The surface this binder covers lies on a glutaredoxin family protein from a Planctomycetota bacterium. It is built from several loops and the start of a helix, with two phenylalanines flanking a cysteine and a border rich in arginine and lysine. The binder is a helical minibinder of 86 residues.

Target sequence: MSIDDAFGQLTPKLQSVSLQVYVSTFCFDCTRLKRLLDAHGIAYETVNISSVAGAAERLERETGKRGVPYVLVNGQHWVRGYHLEQPGRLNPELFVIELASALK

Starting binder sequence: NSPLQRFQQQAGRYSPEELQEAAEQYLEEDKEEFEDEFRELYDQNPDRAIDLALEMAEIYIEDGQEEAAKFMYYAIARFLRRRALQ

Everything we say about binding here, structures and outcomes alike, comes from computational prediction rather than measurement. Edits are always to the binder, and each round is compared with the current lead, the best design up to that point.

## Round 1: Leu52Ala

Leu52Ala gives a poorer predicted binder. On binder helix 4, leucine rests against the target's Thr25 and Phe26, while alanine reaches only Phe26. Binder Asp63 also loses its hydrogen bond to target Tyr82. A methyl group is probably too small to fill this space.

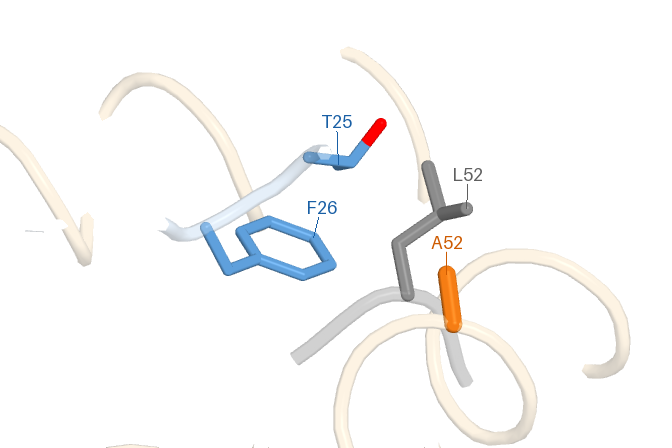
Leu52Ala beside target Thr25 and Phe26, with the old side chain gray, the new one orange and target residues blue. Only one of the repeated predictions is pictured each time, with dashes for its possible hydrogen bonds; some don't hold up in repeat predictions, and the text doesn't count them.

## Round 2: Glu62Trp

Glu62Trp leaves predicted affinity about level. This helix 4 position trades a salt bridge with target Arg66 for packing against target Glu60, Lys65 and Arg66. The exchange appears even, and the glutamate stays.

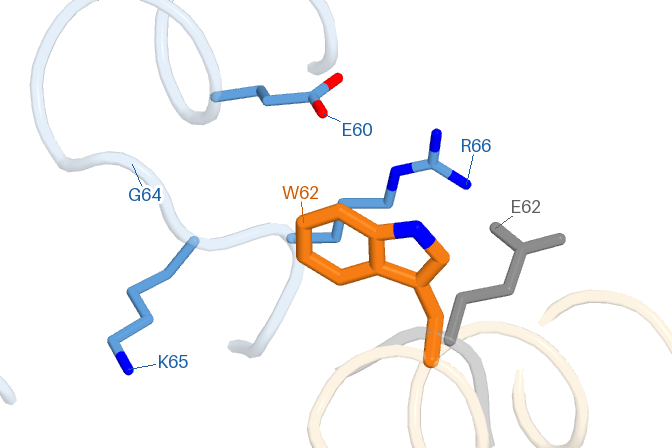
Glu62Trp with target Glu60, Lys65 and Arg66.

## Round 3: Met56Leu+Phe71His

Met56Leu+Phe71His is computed to be roughly neutral and is not kept. Leucine retains methionine's contact with target Cys27 but exchanges target Val68 for Phe26. On helix 5, histidine lies against target Phe28 as phenylalanine does. Binder Tyr60 and Asp63 lose hydrogen bonds, so the level result may hide offsetting effects.

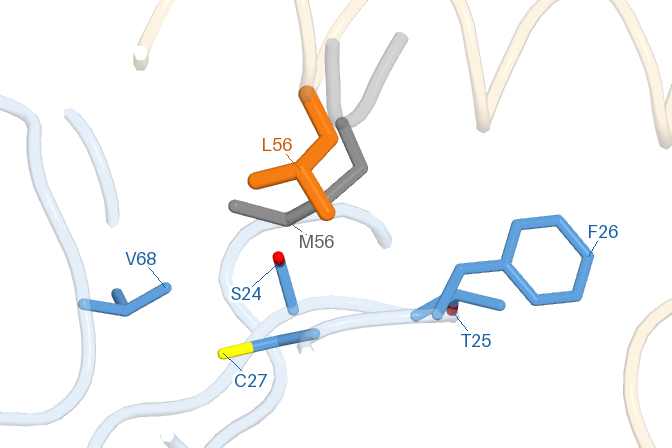
Met56Leu with target Phe26, Cys27 and Val68.

## Round 4: Leu52His+Gln65Ile

With Leu52His+Gln65Ile, predicted affinity falls steeply. In the current lead, Leu52 touches target Thr25 and Phe26, and the loop residue Gln65 hydrogen-bonds to target Tyr82 and Arg89. The variant cannot be placed reliably on the target, so we cannot read its contacts or divide the blame.

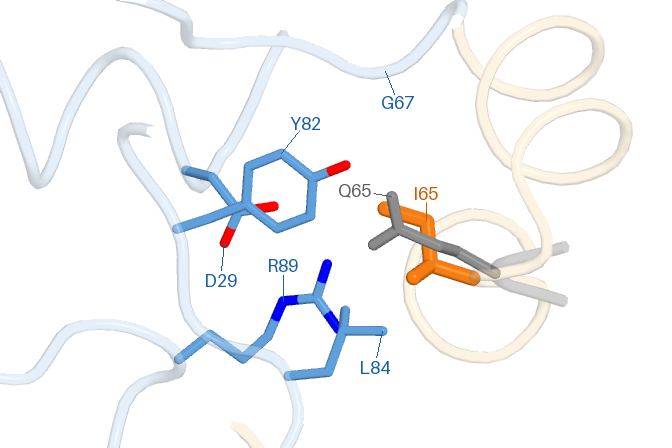
Gln65Ile, with the variant laid onto the earlier design's pose, near target Tyr82, Leu84 and Arg89.

## Round 5: Glu55Pro

Glu55Pro is predicted to impair binding. The glutamate only grazes target Ser50, and proline makes no lasting contact. Farther off, binder Tyr26 leaves target Arg89, and binder Asp63 leaves target Gly67 and Tyr82. Proline lacks the backbone hydrogen a helix needs, so it may distort helix 4.

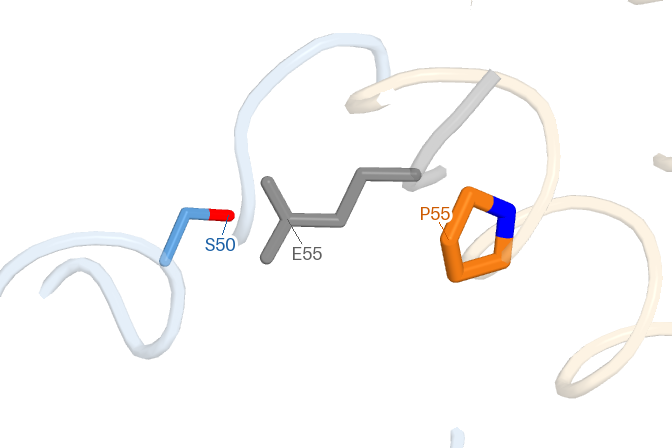
Glu55Pro beside target Ser50.

## Round 6: Glu37Leu

Glu37Leu gives a far better predicted binder, which becomes the current lead. On helix 3, both side chains lie against target Phe26, but leucine offers the ring a hydrocarbon surface and presumably avoids the cost of burying a charge.

The interface also adjusts elsewhere. Binder Glu55 gains a hydrogen bond to target Ser50, binder Met56 reaches target Phe26, and binder Asp63 forms a salt bridge with target Lys65. Among the losses is binder Asp30's bridge to target Arg35.

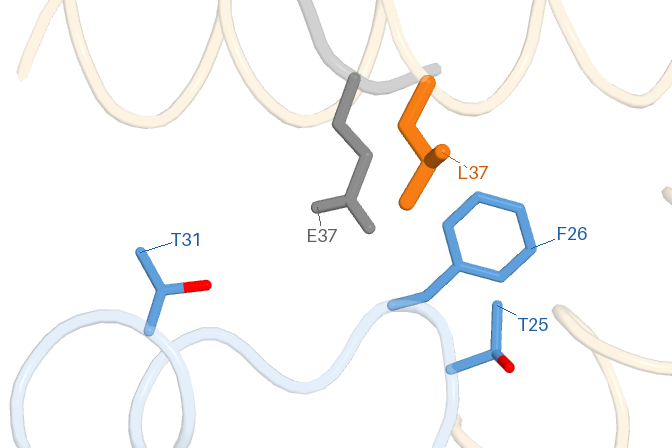
Glu37Leu with target Thr25, Phe26 and Thr31.

## Round 7: Asp30Asn

Asp30Asn makes little difference to predicted binding, and the aspartate stays. Removing this charge from helix 3 gives up a salt bridge with target Arg32, leaving only a faint touch on target Phe28. That bridge seems to contribute little, as is common for ion pairs near water.

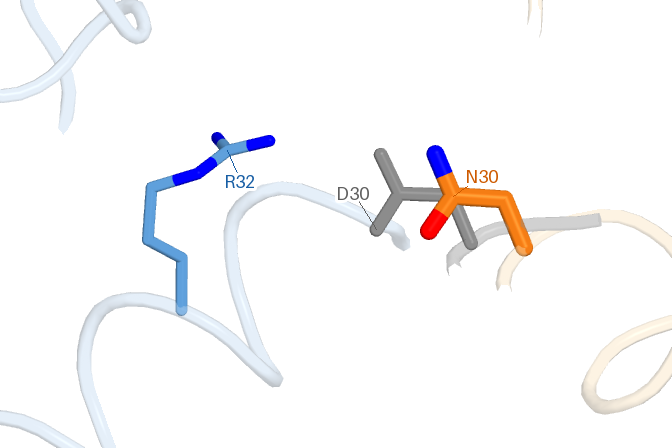
Asp30Asn beside target Arg32.

## Round 8: Phe34Asp

Phe34Asp is computed to be unfavorable. From helix 3, phenylalanine contacts both Phe26 and Phe28 of the target. Aspartate keeps Phe28 and gains a salt bridge with target Arg32, but loses Phe26, as do binder Leu52 and Met56. New polar contacts apparently cannot repay the loosening of this hydrophobic cluster.

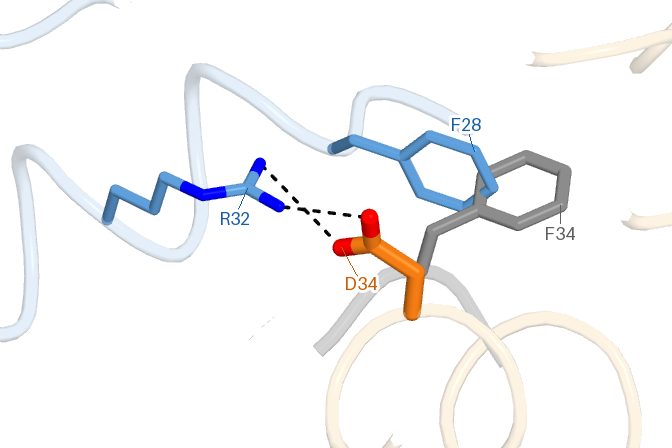
Phe34Asp, with the old binder laid onto the new pose, near target Phe28 and Arg32.

## Round 9: Ala49Met

Predicted affinity holds about steady with Ala49Met, which is not carried forward. Alanine on helix 4 scarcely reaches target Phe26, whereas methionine settles against it. Perhaps that ring is already so well covered that more contact adds little.

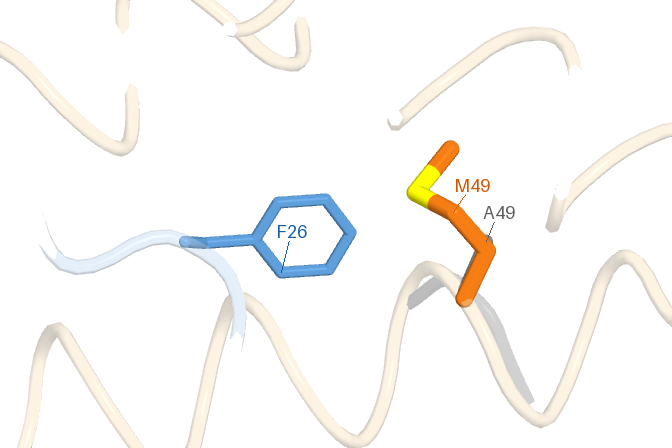
Ala49Met beside target Phe26.

## Round 10: Glu33Asp+Tyr60Lys

Glu33Asp+Tyr60Lys is a far poorer predicted binder. In the current lead, Glu33 forms a salt bridge with target Arg35, while Tyr60 leans on target Phe28 and hydrogen-bonds to its backbone. No dependable model of the new complex emerges. The shorter acid, the replacement of a ring by a charge, or both could be responsible.

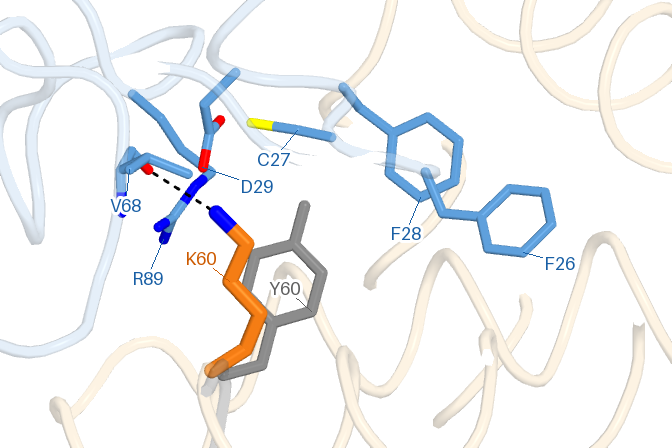
Tyr60Lys with target Cys27, Phe28 and Asp29.

## Round 11: Asp63Trp

Asp63Trp is predicted to impair binding severely. Near the end of helix 4, aspartate pairs with target Lys65 and hydrogen-bonds to target Tyr82. Tryptophan still bonds to Tyr82 and lies against target Lys65 and Gly67, but the salt bridge is gone. Lost charge, added bulk or both may explain the drop.

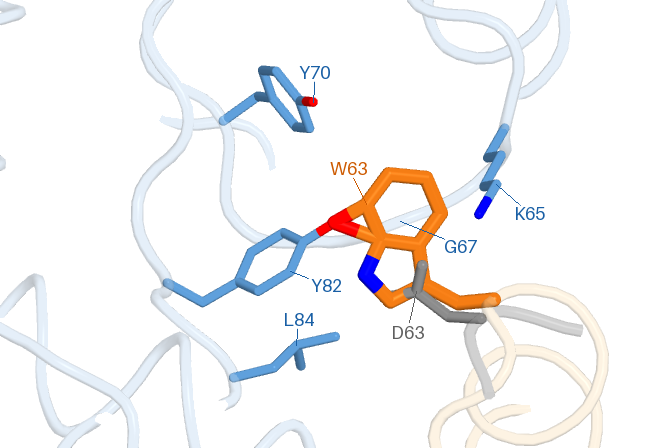
Asp63Trp with target Lys65, Gly67 and Tyr82.

## Round 12: Leu37Val+Tyr60Ile

Predicted affinity falls sharply for Leu37Val+Tyr60Ile. The original residues cover target Phe26 and Phe28, respectively, and the variant has no trustworthy bound position. Both replacements are shorter and branch near the backbone, which helices tend to dislike, and isoleucine cannot supply tyrosine's hydrogen bond. Neither edit is tested alone.

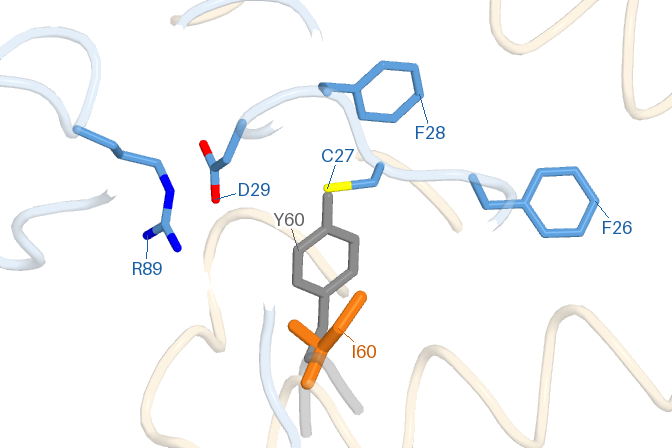
Tyr60Ile with target Phe26, Phe28 and Asp29.

## Round 13: Met72Trp

Met72Trp is computed to be strongly unfavorable. Methionine reaches from helix 5 to target Phe26 and Phe28; with tryptophan, the binder's placement becomes uncertain. A large, rigid ring may crowd a space that a flexible chain fits.

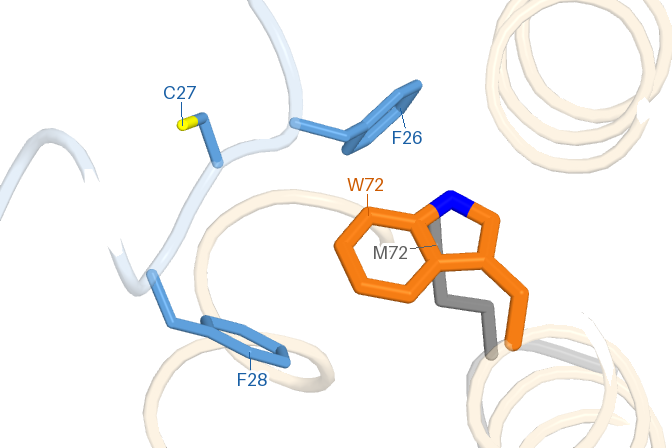
Met72Trp with target Phe26, Cys27 and Phe28.

## Round 14: Asp63His

Asp63His makes a much poorer predicted binder. Histidine touches target Lys65 and Gly67 but lacks aspartate's salt bridge to Lys65 and its hydrogen bond to target Tyr82. Since tryptophan keeps a Tyr82 bond and also fares badly, the likely common cause is the loss of a small, negatively charged group.

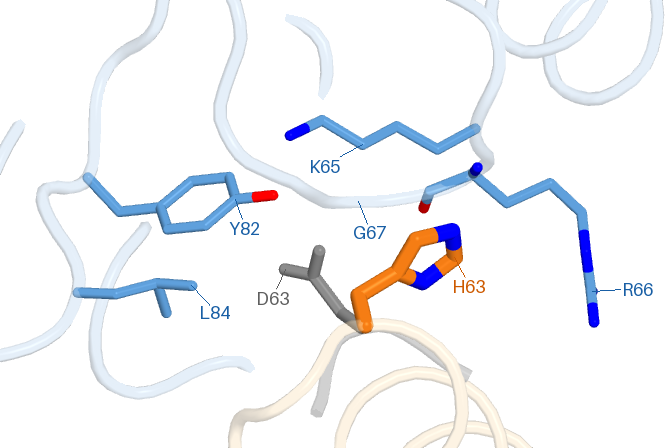
Asp63His with target Lys65, Gly67 and Tyr82.

## Round 15: Ile59Asp

With Ile59Asp, predicted affinity falls a long way. Isoleucine on helix 4 lies against target Arg66, and although an acid might seem a natural partner for arginine, the variant yields no reliable complex. This position probably needs nonpolar packing.

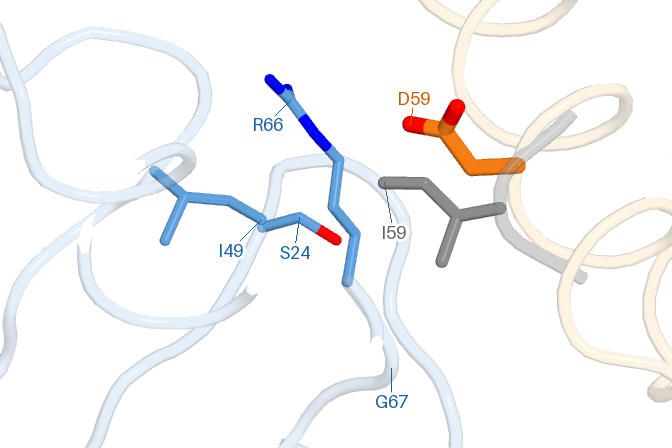
Ile59Asp with target Ile49, Arg66 and Gly67.

## Round 16: Ile59Met

Ile59Met is predicted to impair binding greatly. Methionine keeps the contact with target Arg66 and adds target Ile49 and Val68, while binder Glu55 loses its hydrogen bond to target Ser50. These contacts do not explain so large a loss. Isoleucine's particular shape may matter as well as its nonpolar character.

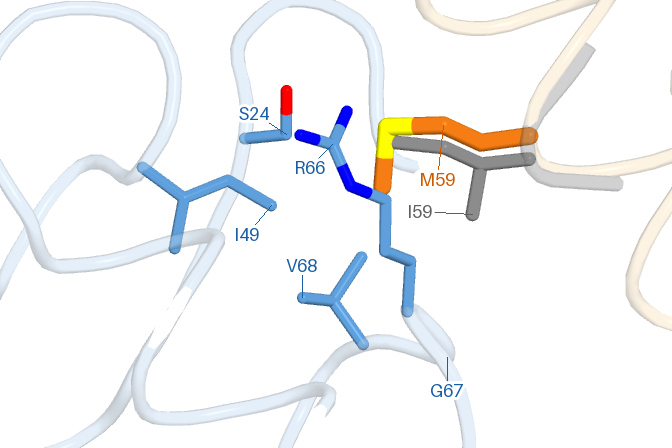
Ile59Met with target Ile49, Arg66 and Val68.

## Round 17: Tyr26Met

Tyr26Met is predicted to improve binding and joins Glu37Leu in the current lead. This binder loop residue rests on target Phe28 before and after, and binder Asp30 now contacts that ring too. The slimmer, flexible methionine may let its neighbors fit more closely.

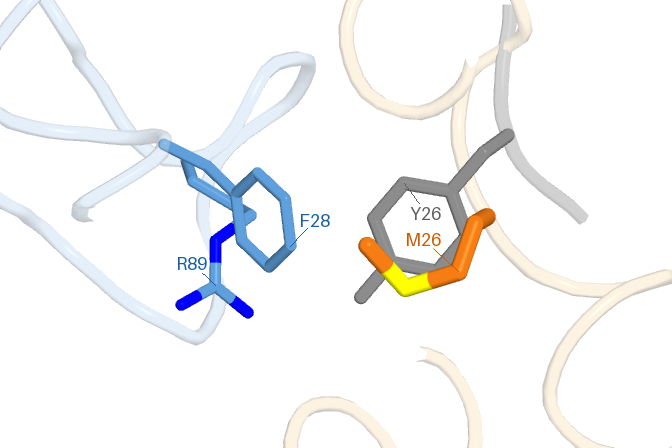
Tyr26Met with target Phe28 and Arg89.

## Round 18: Met56Gly+Asp63Pro

Met56Gly+Asp63Pro is computed to be highly unfavorable. Methionine spans target Phe26, Cys27 and Val68, whereas glycine merely brushes Phe26. Proline gives up aspartate's links to target Lys65 and Tyr82, and binder Glu58 and Glu62 lose their salt bridges to target Arg66. Both edits remove contacts and could destabilize helix 4, so their shares are unknown.

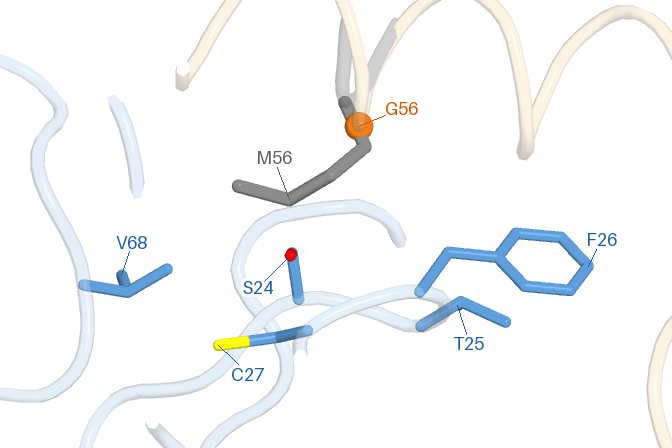
Met56Gly with target Phe26, Cys27 and Val68.

## Round 19: Glu55Phe+Gln65Phe

With Glu55Phe+Gln65Phe, predicted affinity rises, and both edits enter the current lead. Binder Phe55 gives up a hydrogen bond to target Ser50 but lies against both Ser50 and target Ile49. Binder Phe65 rests against target Arg89, replacing glutamine's hydrogen bond there and its contact with target Leu84. Binder Glu33 also shifts from target Arg35 to Thr31. Broader nonpolar contact plausibly helps, though we cannot credit either ring alone.

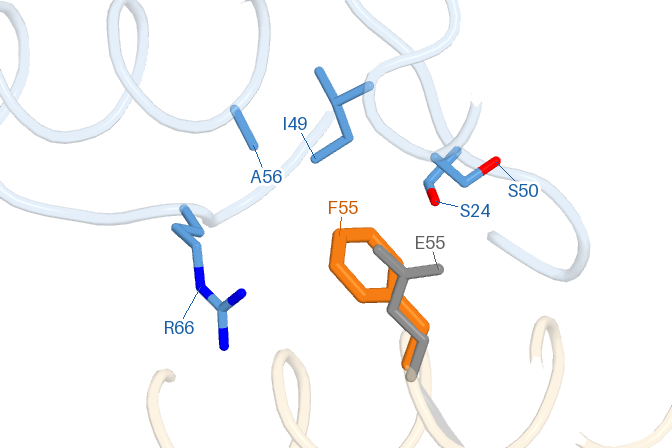
Glu55Phe with target Ile49, Ser50 and Arg66.

## What this target wants from a binder

The best design overall carries Tyr26Met+Glu37Leu+Glu55Phe+Gln65Phe. It is a far better predicted binder than the start, and its interface is modelled with confidence.

Final binder sequence: NSPLQRFQQQAGRYSPEELQEAAEQMLEEDKEEFEDLFRELYDQNPDRAIDLALFMAEIYIEDGFEEAAKFMYYAIARFLRRRALQ

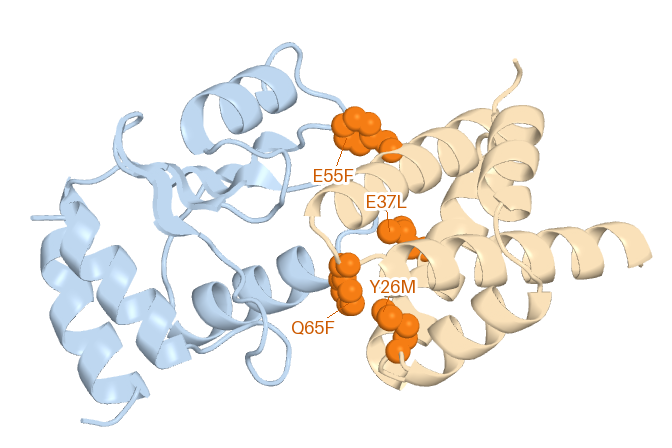
The whole final complex, with the target pale blue, the binder pale orange and side chains that differ from the start as orange spheres.

Above all, the predictions favor a hydrophobic enclosure for target Phe26 and Phe28. Binder Phe34, Leu37, Phe38, Leu41, Leu52, Ala53 and Met56 surround the first ring, and binder Met26, Phe34, Tyr60 and Phe71 meet the second. Leucine at 37 brings the largest predicted gain, and methionine is preferred to tyrosine at 26. Tyr60, with its hydrogen bond to the target backbone, looks worth keeping, although it is only ever changed in paired edits.

Around that center, the predictions favor isoleucine at binder position 59 against target Arg66, and aspartate at 63 facing target Lys65 and Tyr82. Phenylalanines at binder positions 55 and 65 are favored as a pair. The salt bridges from binder Asp30 and Glu62 appear more negotiable.

The predictions argue against acids at binder positions 34, 37 and 59, alanine at 52, tryptophan at 72, rings at 63 and proline within helix 4. They also caution against choosing a side chain just because it touches more of the target: methionine does so at binder positions 49 and 59, with no predicted gain at the first and a large predicted loss at the second.